A protein surface that mixes nonpolar side chains, charged groups and exposed loop backbone poses an awkward chemical problem: a binder must cover the greasy parts while compensating any polar group it cuts off from water. Here that surface belongs to a NUMOD4 domain-containing protein, and the binder is an 83-residue helical miniprotein. All structures and outcomes below are computed, so the verdicts reflect predicted interface scores and no measured affinity.

The target sequence is: MKHEELNKYITTPVLEGEVWVPIKCWEGIYEISNKGRVKRLSFTRINSNQTSSWEQHYPEAIYRLNLDSSGYPQVCLKFDGRSRRVARCHRLVAEHFLIPPSQDLIQECKNAGLDYVPVEHEDDDTTNPDLRNLRWCSPSFNNKKASSKMDYSFINGSNQVNSKLVEKDVDEILDLLSAGLAQQRIADMFGVKQITISNIKTGRSWAHYTGIKKTPRTRKRKPKSIMEREEINND

The starting design is: MSEAAKRLVNELVDFLKGDLDPDEVEEEIRNIVRNGNDRSVEEAIEKVRSATDVSEEKKEFFIRILRGLSGYIKEDGFRFRKQ

A model of the two together, with the target as the first chain:
């Protein structure tokens, strides 16, 4: 069903064939359906002033779907004490109802400069977030070329690790490191941050290509997976 | 039956091969599809929940995918008939 049709039934708790599951990291607060609808669960808040307290009940609400600038239905997830998150509904559906993408597909996307795996709409209609309409997509031959030339800083809002670099660049970075150039100077030459160069040198990134063994660190780096990233404008 | 639903079931079987007896998993999924009712789905979910030596991550994905597919089994009169 398209977002406009889904919005006609915003007061209907369960459509025919609709199934709800908790949204990861928002358990007890938000759910996503296989049709691409989002609901905020009911909750009770304790309100108080200096002399009294009382309970206030908030019933569950199914969110109206609005399109982002690229034509994807999106919702804003927010709750007291949490940072606001804007999420595309079709990505929530894929993350909660599809089998995770294979490691080979994840690696192919990384080699193409992506830190996420795209989700394809089988009917080519971006307004239809139904599970049956969605599949994990490889960067196609044509998409691989376009993705490898893209400056991901405008998509992600950051010039972070591996988003701009290809194997040739990594080879040059390693040569410059061996020649004794300062990491900040190398970072400036490649339009990346110094930490990007440091991660390559220490084997924290690109180890699959360079074979560099990770060096021990004084603090642990939390692992990041494509499935754990909250991407708004990806696809 | 939609081709997308068939694809999703086949992907689920392939996903579980490494950690569960693939013949039992495939037969259970085929029984759910063949019978097309909520009771078969809940029975499969309970078997997965009670399984030992299976990661909680794989259990969670299996249950979510199976629930997502179960809705369309009812909606379409869906049957995975014949390989």
């Amino acid at each position: 069903m398209k977002h406009e049709e889904l919005n006609k039934y915003i007061t209907t708790p369960v459509l025919e064939g609709e199934v709800w599951v908790p949204i990861k990291c928002w358990e007890g607060i938000y759910e996503i359906s296989n049709k691409g609808r989002v609901k905020r669960l009911s909750f009770t808040r304790i309100n108080s002033n200096q002399t009294s307290s009382w309970e206030q009940h908030y019933p569950e609400a199914i969110y109206r779907l609005n399109l982002d600038s690229s034509g994807y239905p999106q919702v804003c997830l927010k709750f007291d004490g949490r940072s606001r998150r804007v999420a595309r509904c079709h990505r929530l559906v894929a993350e909660h109802f599809l089998i995770p993408p294979s490691q080979d597909l994840i690696q192919e996307c990384k080699n193409a400069g992506l830190d996420y795996v795209p989700v394809e709409h089988e009917d080519d209609d971006t307004t239809n977030p139904d599970l049956r309409n969605l599949r994990w997509c490889s960067p196609s031959f044509n998409n691989k070329k376009a993705s490898s030339k893209m400056d991901y800083s405008f998509i992600n809002g950051s010039n972070q690790v591996n988003s701009k670099l290809v194997e040739k660049d990594v080879d040059e970075i390693l040569d410059l490191l061996s020649a004794g150039l300062a990491q900040q100077r190398i970072a400036d030459m490649f339009g990346v941050k110094q930490i990007t160069i440091s991660n390559i040198k220490t084997g924290r990134s690109w180890a699959h290509y360079t074979g560099i063994k990770k060096t021990p660190r004084t603090r642990k780096r939390k692992p990041k997976s494509i499935m754990e990233r909250e991407e708004i404008n990806n696809d | 039956m939609s081709e997308a639903a068939k694809r999703l079931v086949n992907e689920l079987v392939d996903f579980l091969k490494g950690d569960l007896d693939p013949d039992e998993v495939e037969e259970e999924i085929r029984n759910i599809v063949r019978n097309g009712n909520d009771r078969s789905v809940e029975e499969a979910i309970e078997k997965v929940r009670s399984a030992t030596d299976v990661s909680e991550e794989k259990k969670e994905f299996f249950i979510r995918i199976l629930r997502g597919l179960s809705g369309y089994i009812k909606e379409d009169g869906f049957r995975f008939r014949k390989q």

The starting design has no reliably predicted position on the target. Each variant is built from, and compared with, the incumbent, the best design so far. Replacements are always in the binder.

The first variant changes L to W at position 69, in helix 4, and is far superior by the score. The binder now adopts a defined pose, with W69 lying against target L131 and R132. The broad indole ring can cover both a leucine and the aliphatic stem of an arginine, and probably provides an anchor that the smaller L69 could not. This variant becomes the incumbent.

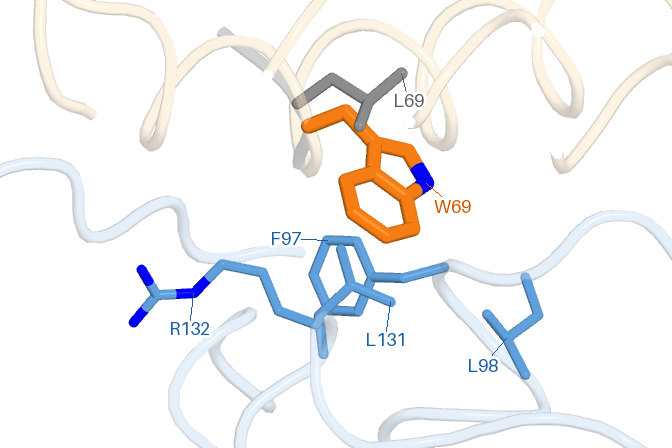
L to W at position 69 is shown with target F97, L98, L131 and R132, the old side chain in gray, the new in orange and the target residues in blue. Here and below, any dashes link polar atoms that lie close in one sampled model; the description keeps to bonds found in a majority of the models.

The next variant combines D to E at position 23, E to Q at 26, F to A at 78 and K to L at 82. The modelled interaction gets stronger, and all four are kept. Only position 26, in helix 2, steadily touches the target: Q26, like E26, rests on target I99 and hydrogen-bonds to its backbone. A neutral amide may be easier to bury there than a carboxylate. Elsewhere W69 gains a hydrogen bond to the backbone of target F97, while binder R30 loses a salt bridge to target E122 and binder R67 leaves target V19. No one replacement can be credited.

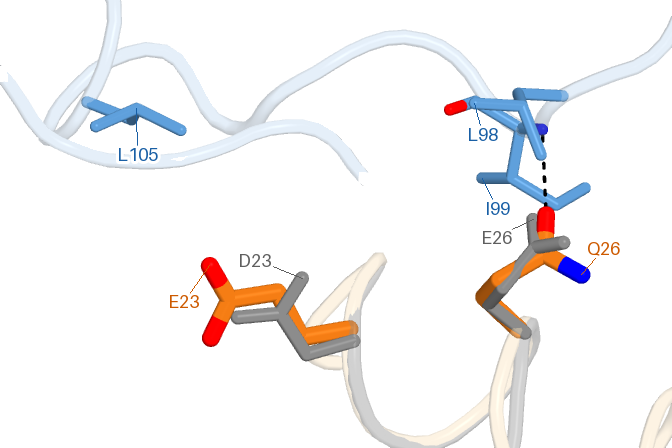
E to Q at position 26 and D to E at 23 are shown with target L98, I99 and L105.

Changing F to Y at position 15 and D to V at 76 gives a design superior by the score, which becomes the incumbent. In helix 1, Y15 leans on target I99 just as F15 does, and neither residue at 76 holds a target contact. The contacts leave the gain unexplained.

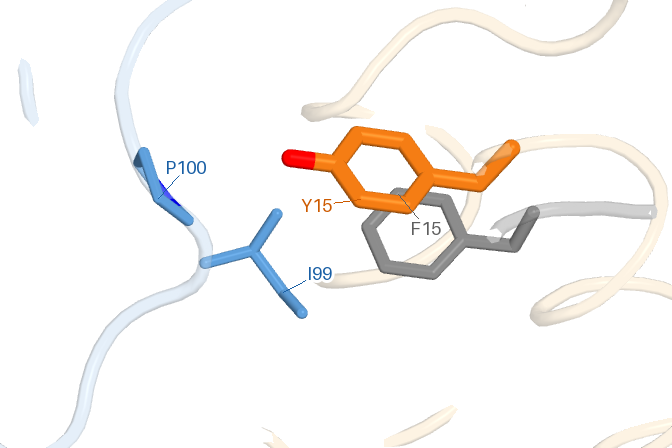
F to Y at position 15 is shown with target I99 and P100, the old binder laid onto the new pose.

With K to D at position 58, the score is essentially unchanged. Neither side chain engages the target from this point in helix 4, which probably explains why a charge reversal is tolerated. Binder F62 loses its contact with target I99 at no evident cost. The incumbent stays.

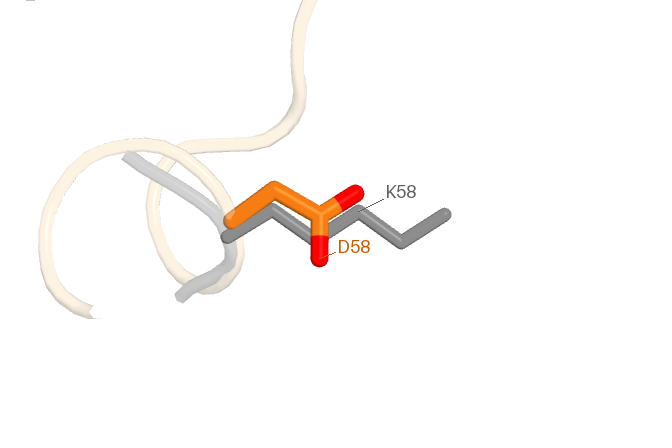
K to D at position 58 is shown, with no target residue close enough to be drawn.

Pairing R to E at position 34 with G to S at 77 also leaves the modelled interaction about as strong as before. Binder R34 sits near target R135, so the replacement removes a potential repulsion, but E34 finds no steady partner and position 77 has none in either form. The pose shifts and F62 again leaves target I99. Relieving a like-charge pair brings no net benefit here, and neither replacement is kept.

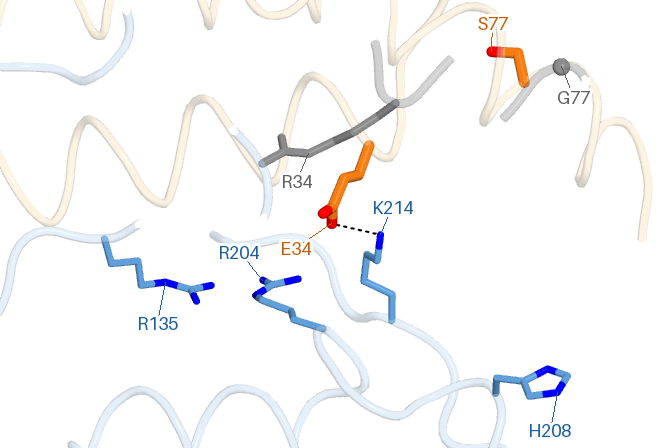
R to E at position 34 and G to S at 77 are shown with target R135, R204, H208 and K214.

A variant with V to Q at position 25, R to Y at 34, R to N at 64 and G to L at 68 is far inferior by the score. It cannot be placed on the target with confidence. In the incumbent, V25 touches target I99, R64 lies across target V21 and H96 and hydrogen-bonds to the H96 backbone, and the backbone of G68 bonds to target N34. Asparagine may be too short to stand in for R64, and leucine may obstruct the close approach that glycine allows, though neither is tested alone.

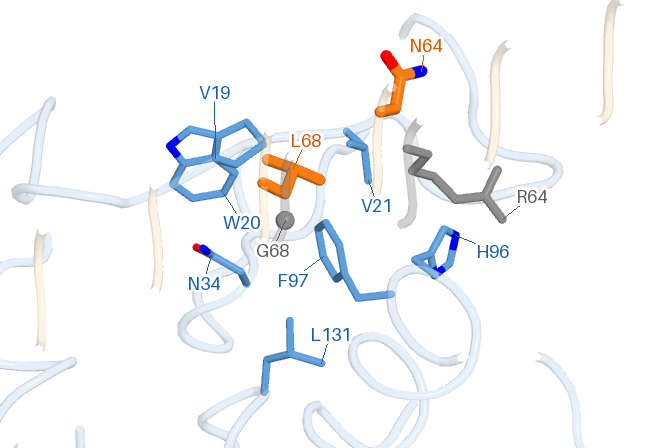
G to L at position 68 and R to N at 64 are shown with target V19, V21, N34 and H96, the variant laid onto the earlier design's pose.

The modelled interaction gets much weaker with R to M at position 30 and R to Y at 67. In this incumbent, R30 again forms a salt bridge with target E122, and it also bonds to the backbone of L134 and lies against R135 despite their like charges. M30, which lacks the guanidinium group, keeps none of this. Y67 touches target V19, as R67 now does. The pose moves, breaking the salt bridges from binder E27 to target R135 and from binder E75 to target K35. Position 30 is the likelier cause.

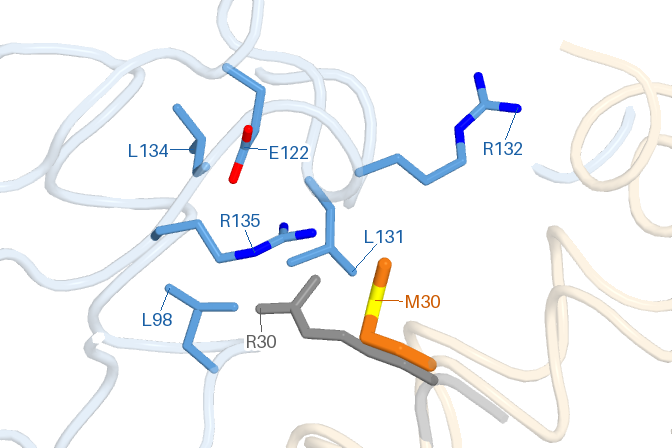
R to M at position 30 is shown with target E122, L134 and R135.

Another variant carries R to K at position 49, W to F at 69, E to D at 75 and V to D at 76, and proves far inferior by the score. F69 still meets target L98 and L131, but loses R132 and, having no ring NH, the bond to the F97 backbone. The shorter D75 gives up the salt bridge to target K35 and only grazes R132. Positions 49 and 76 remain without steady contacts, and F62 leaves target I99 as the pose shifts. The result suggests that aromatic character alone is not enough at 69, although the loss at 75 may matter too.

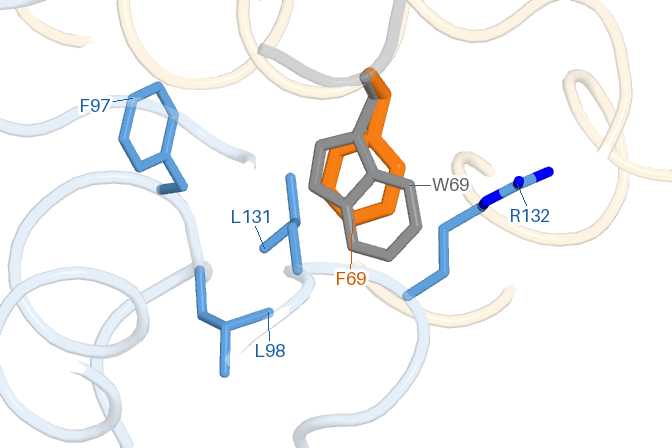
W to F at position 69 is shown with target F97, L98, L131 and R132.

Replacing Y with I at position 15, E with D at 27, F with H at 62 and F with Y at 80 makes the modelled interaction much weaker. I15 still touches target I99, D27 keeps the salt bridge to target R135, and position 80 contacts nothing steadily. H62 loses I99, and in the altered pose R30 no longer rests on R135. Since the contact from 62 has already been lost without penalty, these changes do not readily explain so large a decline.

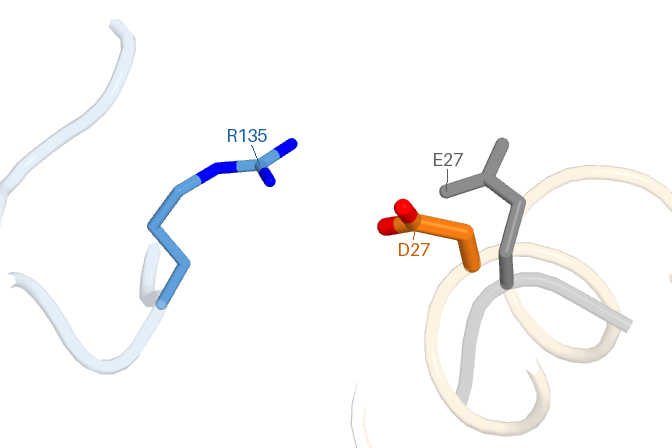
E to D at position 27 is shown with target R135.

The combination of Y to L at position 15, P to D at 22, R to E at 30 and R to I at 34 is far inferior by the score. No dependable pose remains. The incumbent's P22 sits against target S102, and aspartate brings a charge to that contact. E30 cannot donate the hydrogen bond that R30 gives to the backbone of target L134, and would face a like charge in E122. Both are plausible liabilities, but their effects cannot be separated from those at 15 and 34.

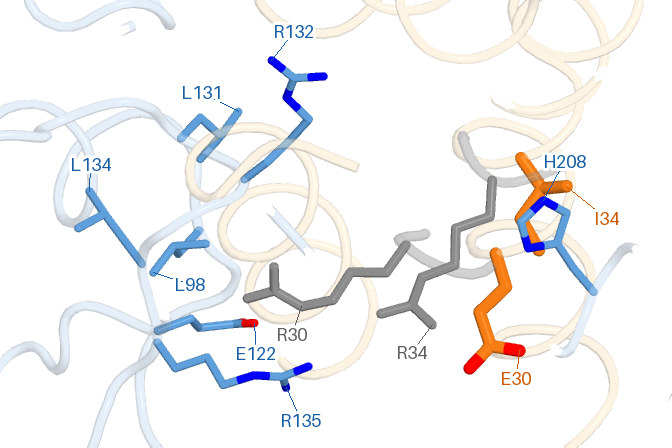
R to E at position 30 and R to I at 34 are shown with target E122, L134, R135 and H208, the variant laid onto the earlier design's pose.

When G to Y at position 71 accompanies A to S at 78, the modelled interaction weakens sharply. G71 only brushes target G17 and V19, whereas Y71 presses on E16 and G17; S78 loses the faint contact of A78 with target E16. The new packing comes with a displaced pose, in which binder Y72 no longer rests on target N34 and E75 loses target K35. The bulky ring may wedge helix 4 away from better contacts.

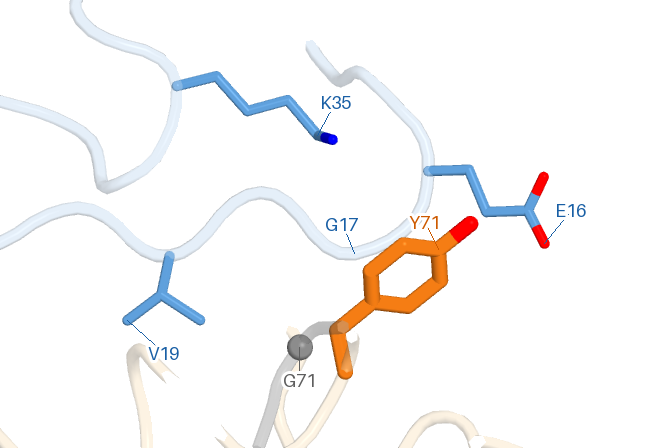
G to Y at position 71 is shown with target E16, G17, V19 and K35.

A variant bearing V to T at position 25, F to Y at 62, I to A at 65 and E to Q at 75 is far inferior by the score. T25 and Y62 both still reach target I99. However, I65 fits against target F97, L98 and I99, and A65 scarcely reaches F97 and I99, probably leaving a gap in the nonpolar centre. Neutral Q75 loses the salt bridge to target K35. The pose shifts, taking Y15 off I99 and R30 off R135, and breaking the bond from W69 to the F97 backbone.

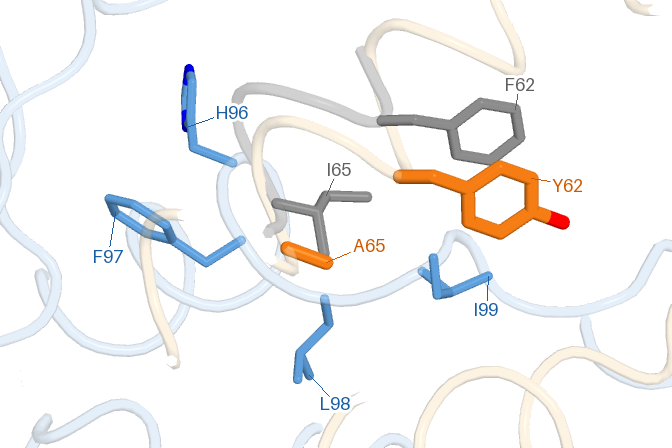
I to A at position 65 and F to Y at 62 are shown with target H96, F97, L98 and I99.

With Y to F at position 15, Q to A at 26, N to S at 35 and R to E at 67, the modelled interaction gets much weaker. Q26 covers target L98 and I99 and bonds to the I99 backbone; in the shifted pose, A26 retains only a glancing contact with I99. E67 likewise hardly reaches target V19, while F15 keeps I99 and position 35 stays uninvolved. Truncating Q26 removes both packing and a hydrogen bond, making it the leading suspect.

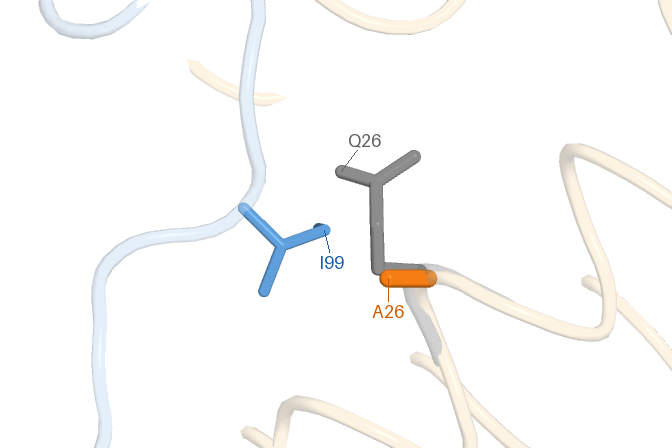
Q to A at position 26 is shown with target I99, the old binder laid onto the new pose.

Changing Q to E at position 26 and Y to L at 72 yields a design far inferior by the score. Y72 spreads over target N34, D130, L131 and R132, with hydrogen bonds to D130 and the N34 backbone, whereas L72 keeps only R132. E26 has no steady contact, and binder I29 and F62 also leave target I99 as the pose moves. Either replacement could be responsible. Glutamate at 26 does reach I99 in an earlier design, so any penalty for its charge appears to depend on context.

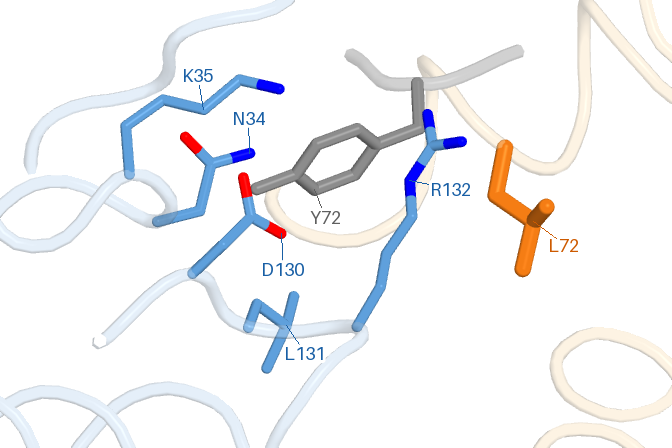
Y to L at position 72 is shown with target N34, D130, L131 and R132.

The modelled interaction becomes much weaker with I to L at position 29, R to N at 30, R to Y at 64 and F to Y at 80. The binder is left without a credible pose. The replacements reshape the contact of I29 with target I99 and remove the arginines that bond to the target backbone at L134 and H96. Neither asparagine nor tyrosine offers the same long, flexible, charged donor, which may account for the loss.

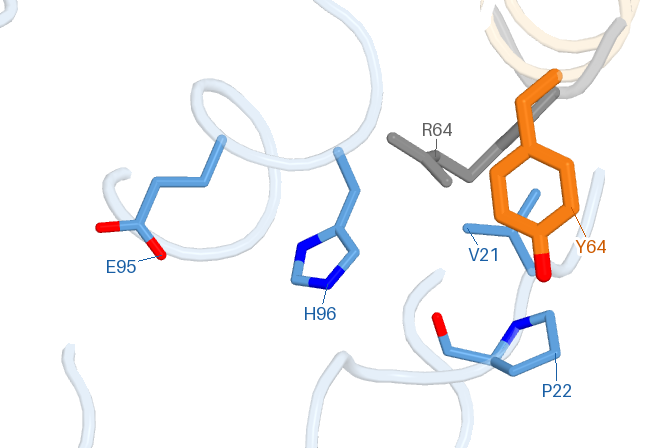
R to Y at position 64 is shown with target V21, P22, E95 and H96.

A variant with F to M at position 61, Y to L at 72, G to S at 77 and Q to N at 83 is superior by the score and becomes the incumbent. M61 takes over the contact of F61 with target P100. L72 gives up the hydrogen bonds of tyrosine but rests on target L131 and R132, and binder E75 gains a salt bridge to R132. Positions 77 and 83 make no steady contact. The gain cannot be assigned to one replacement, but Y72 is evidently dispensable. This suggests that the earlier decline with L72 owes more to E26, or to the pairing.

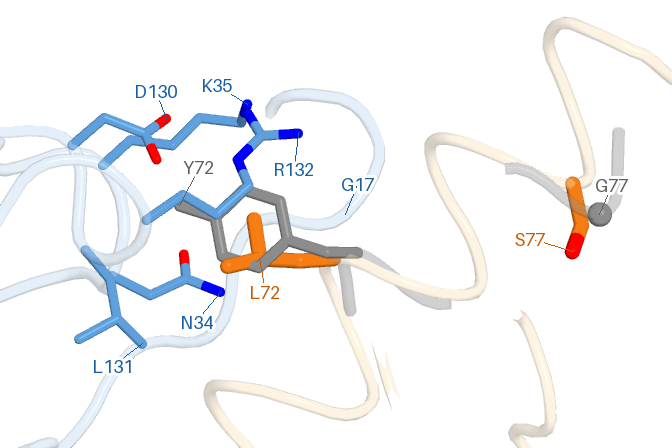
Y to L at position 72 and G to S at 77 are shown with target N34, K35, D130, L131 and R132.

R to M at position 67 leaves the score about level. R67 lies against target V19 and M67 only skims it, so neither the charge nor the close contact seems important. By inference, the earlier declines involving position 67 more likely arise from the accompanying replacements. The incumbent is retained.

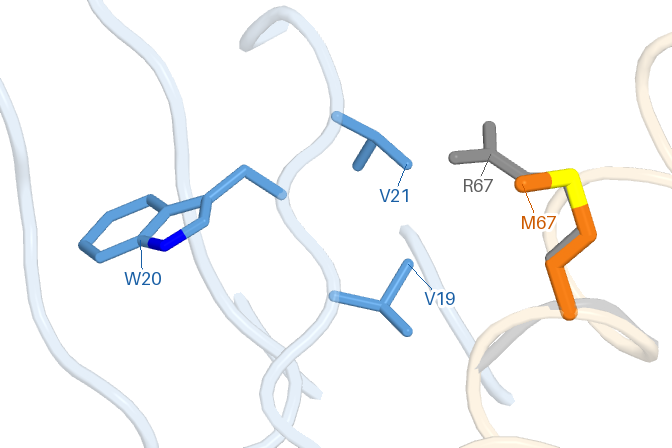
R to M at position 67 is shown with target V19, W20 and V21.

The best design overall carries Y15, E23, Q26, M61, W69, L72, V76, S77, A78, L82 and N83. It is far superior to the start by the score, and its interface is predicted with confidence.

Its sequence is: MSEAAKRLVNELVDYLKGDLDPEEVQEEIRNIVRNGNDRSVEEAIEKVRSATDVSEEKKEMFIRILRGWSGLIKEVSARFRLN

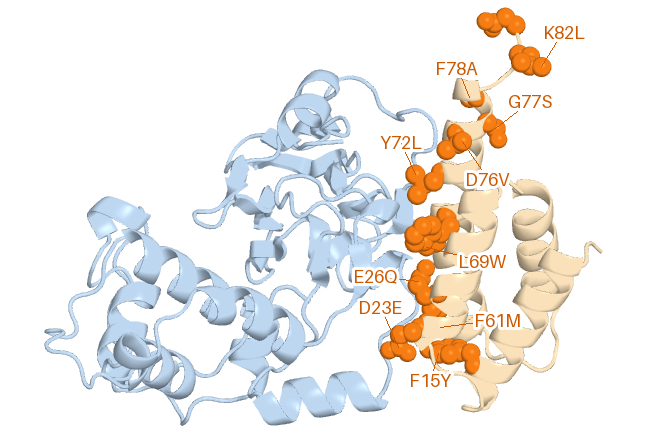
The whole final complex is shown with the target in pale blue, the binder in pale orange and the side chains that differ from the start as orange spheres.

For this target, the predictions favor a nonpolar centre bordered by hydrogen bonds to the target's backbone. The best-supported feature is tryptophan at binder position 69, covering target L131 and R132 and bonding to F97, with leucine sufficient beside it at 72. The target stretch from F97 to P100 is best met by hydrophobic side chains: I65 centrally, Y15, V25 and I29 around I99, and M61 on P100. Neutral Q26 bonds to the target backbone at I99, the long donors R30 and R64 do so at L134 and H96, and acidic E75 pairs with target K35 and R132. Glycine at 68 and 71 appears to let helix 4 approach closely, while positions 58 and 67 tolerate the replacements tested alone.

The predictions disfavor smaller side chains at 26, 65 and 69, a return to glutamate at 26, loss of arginine at 30 or 64, a shortened or neutral residue at 75, and bulk at 68 or 71. These cautions rest largely on variants with several replacements, so each remains an inference about its position.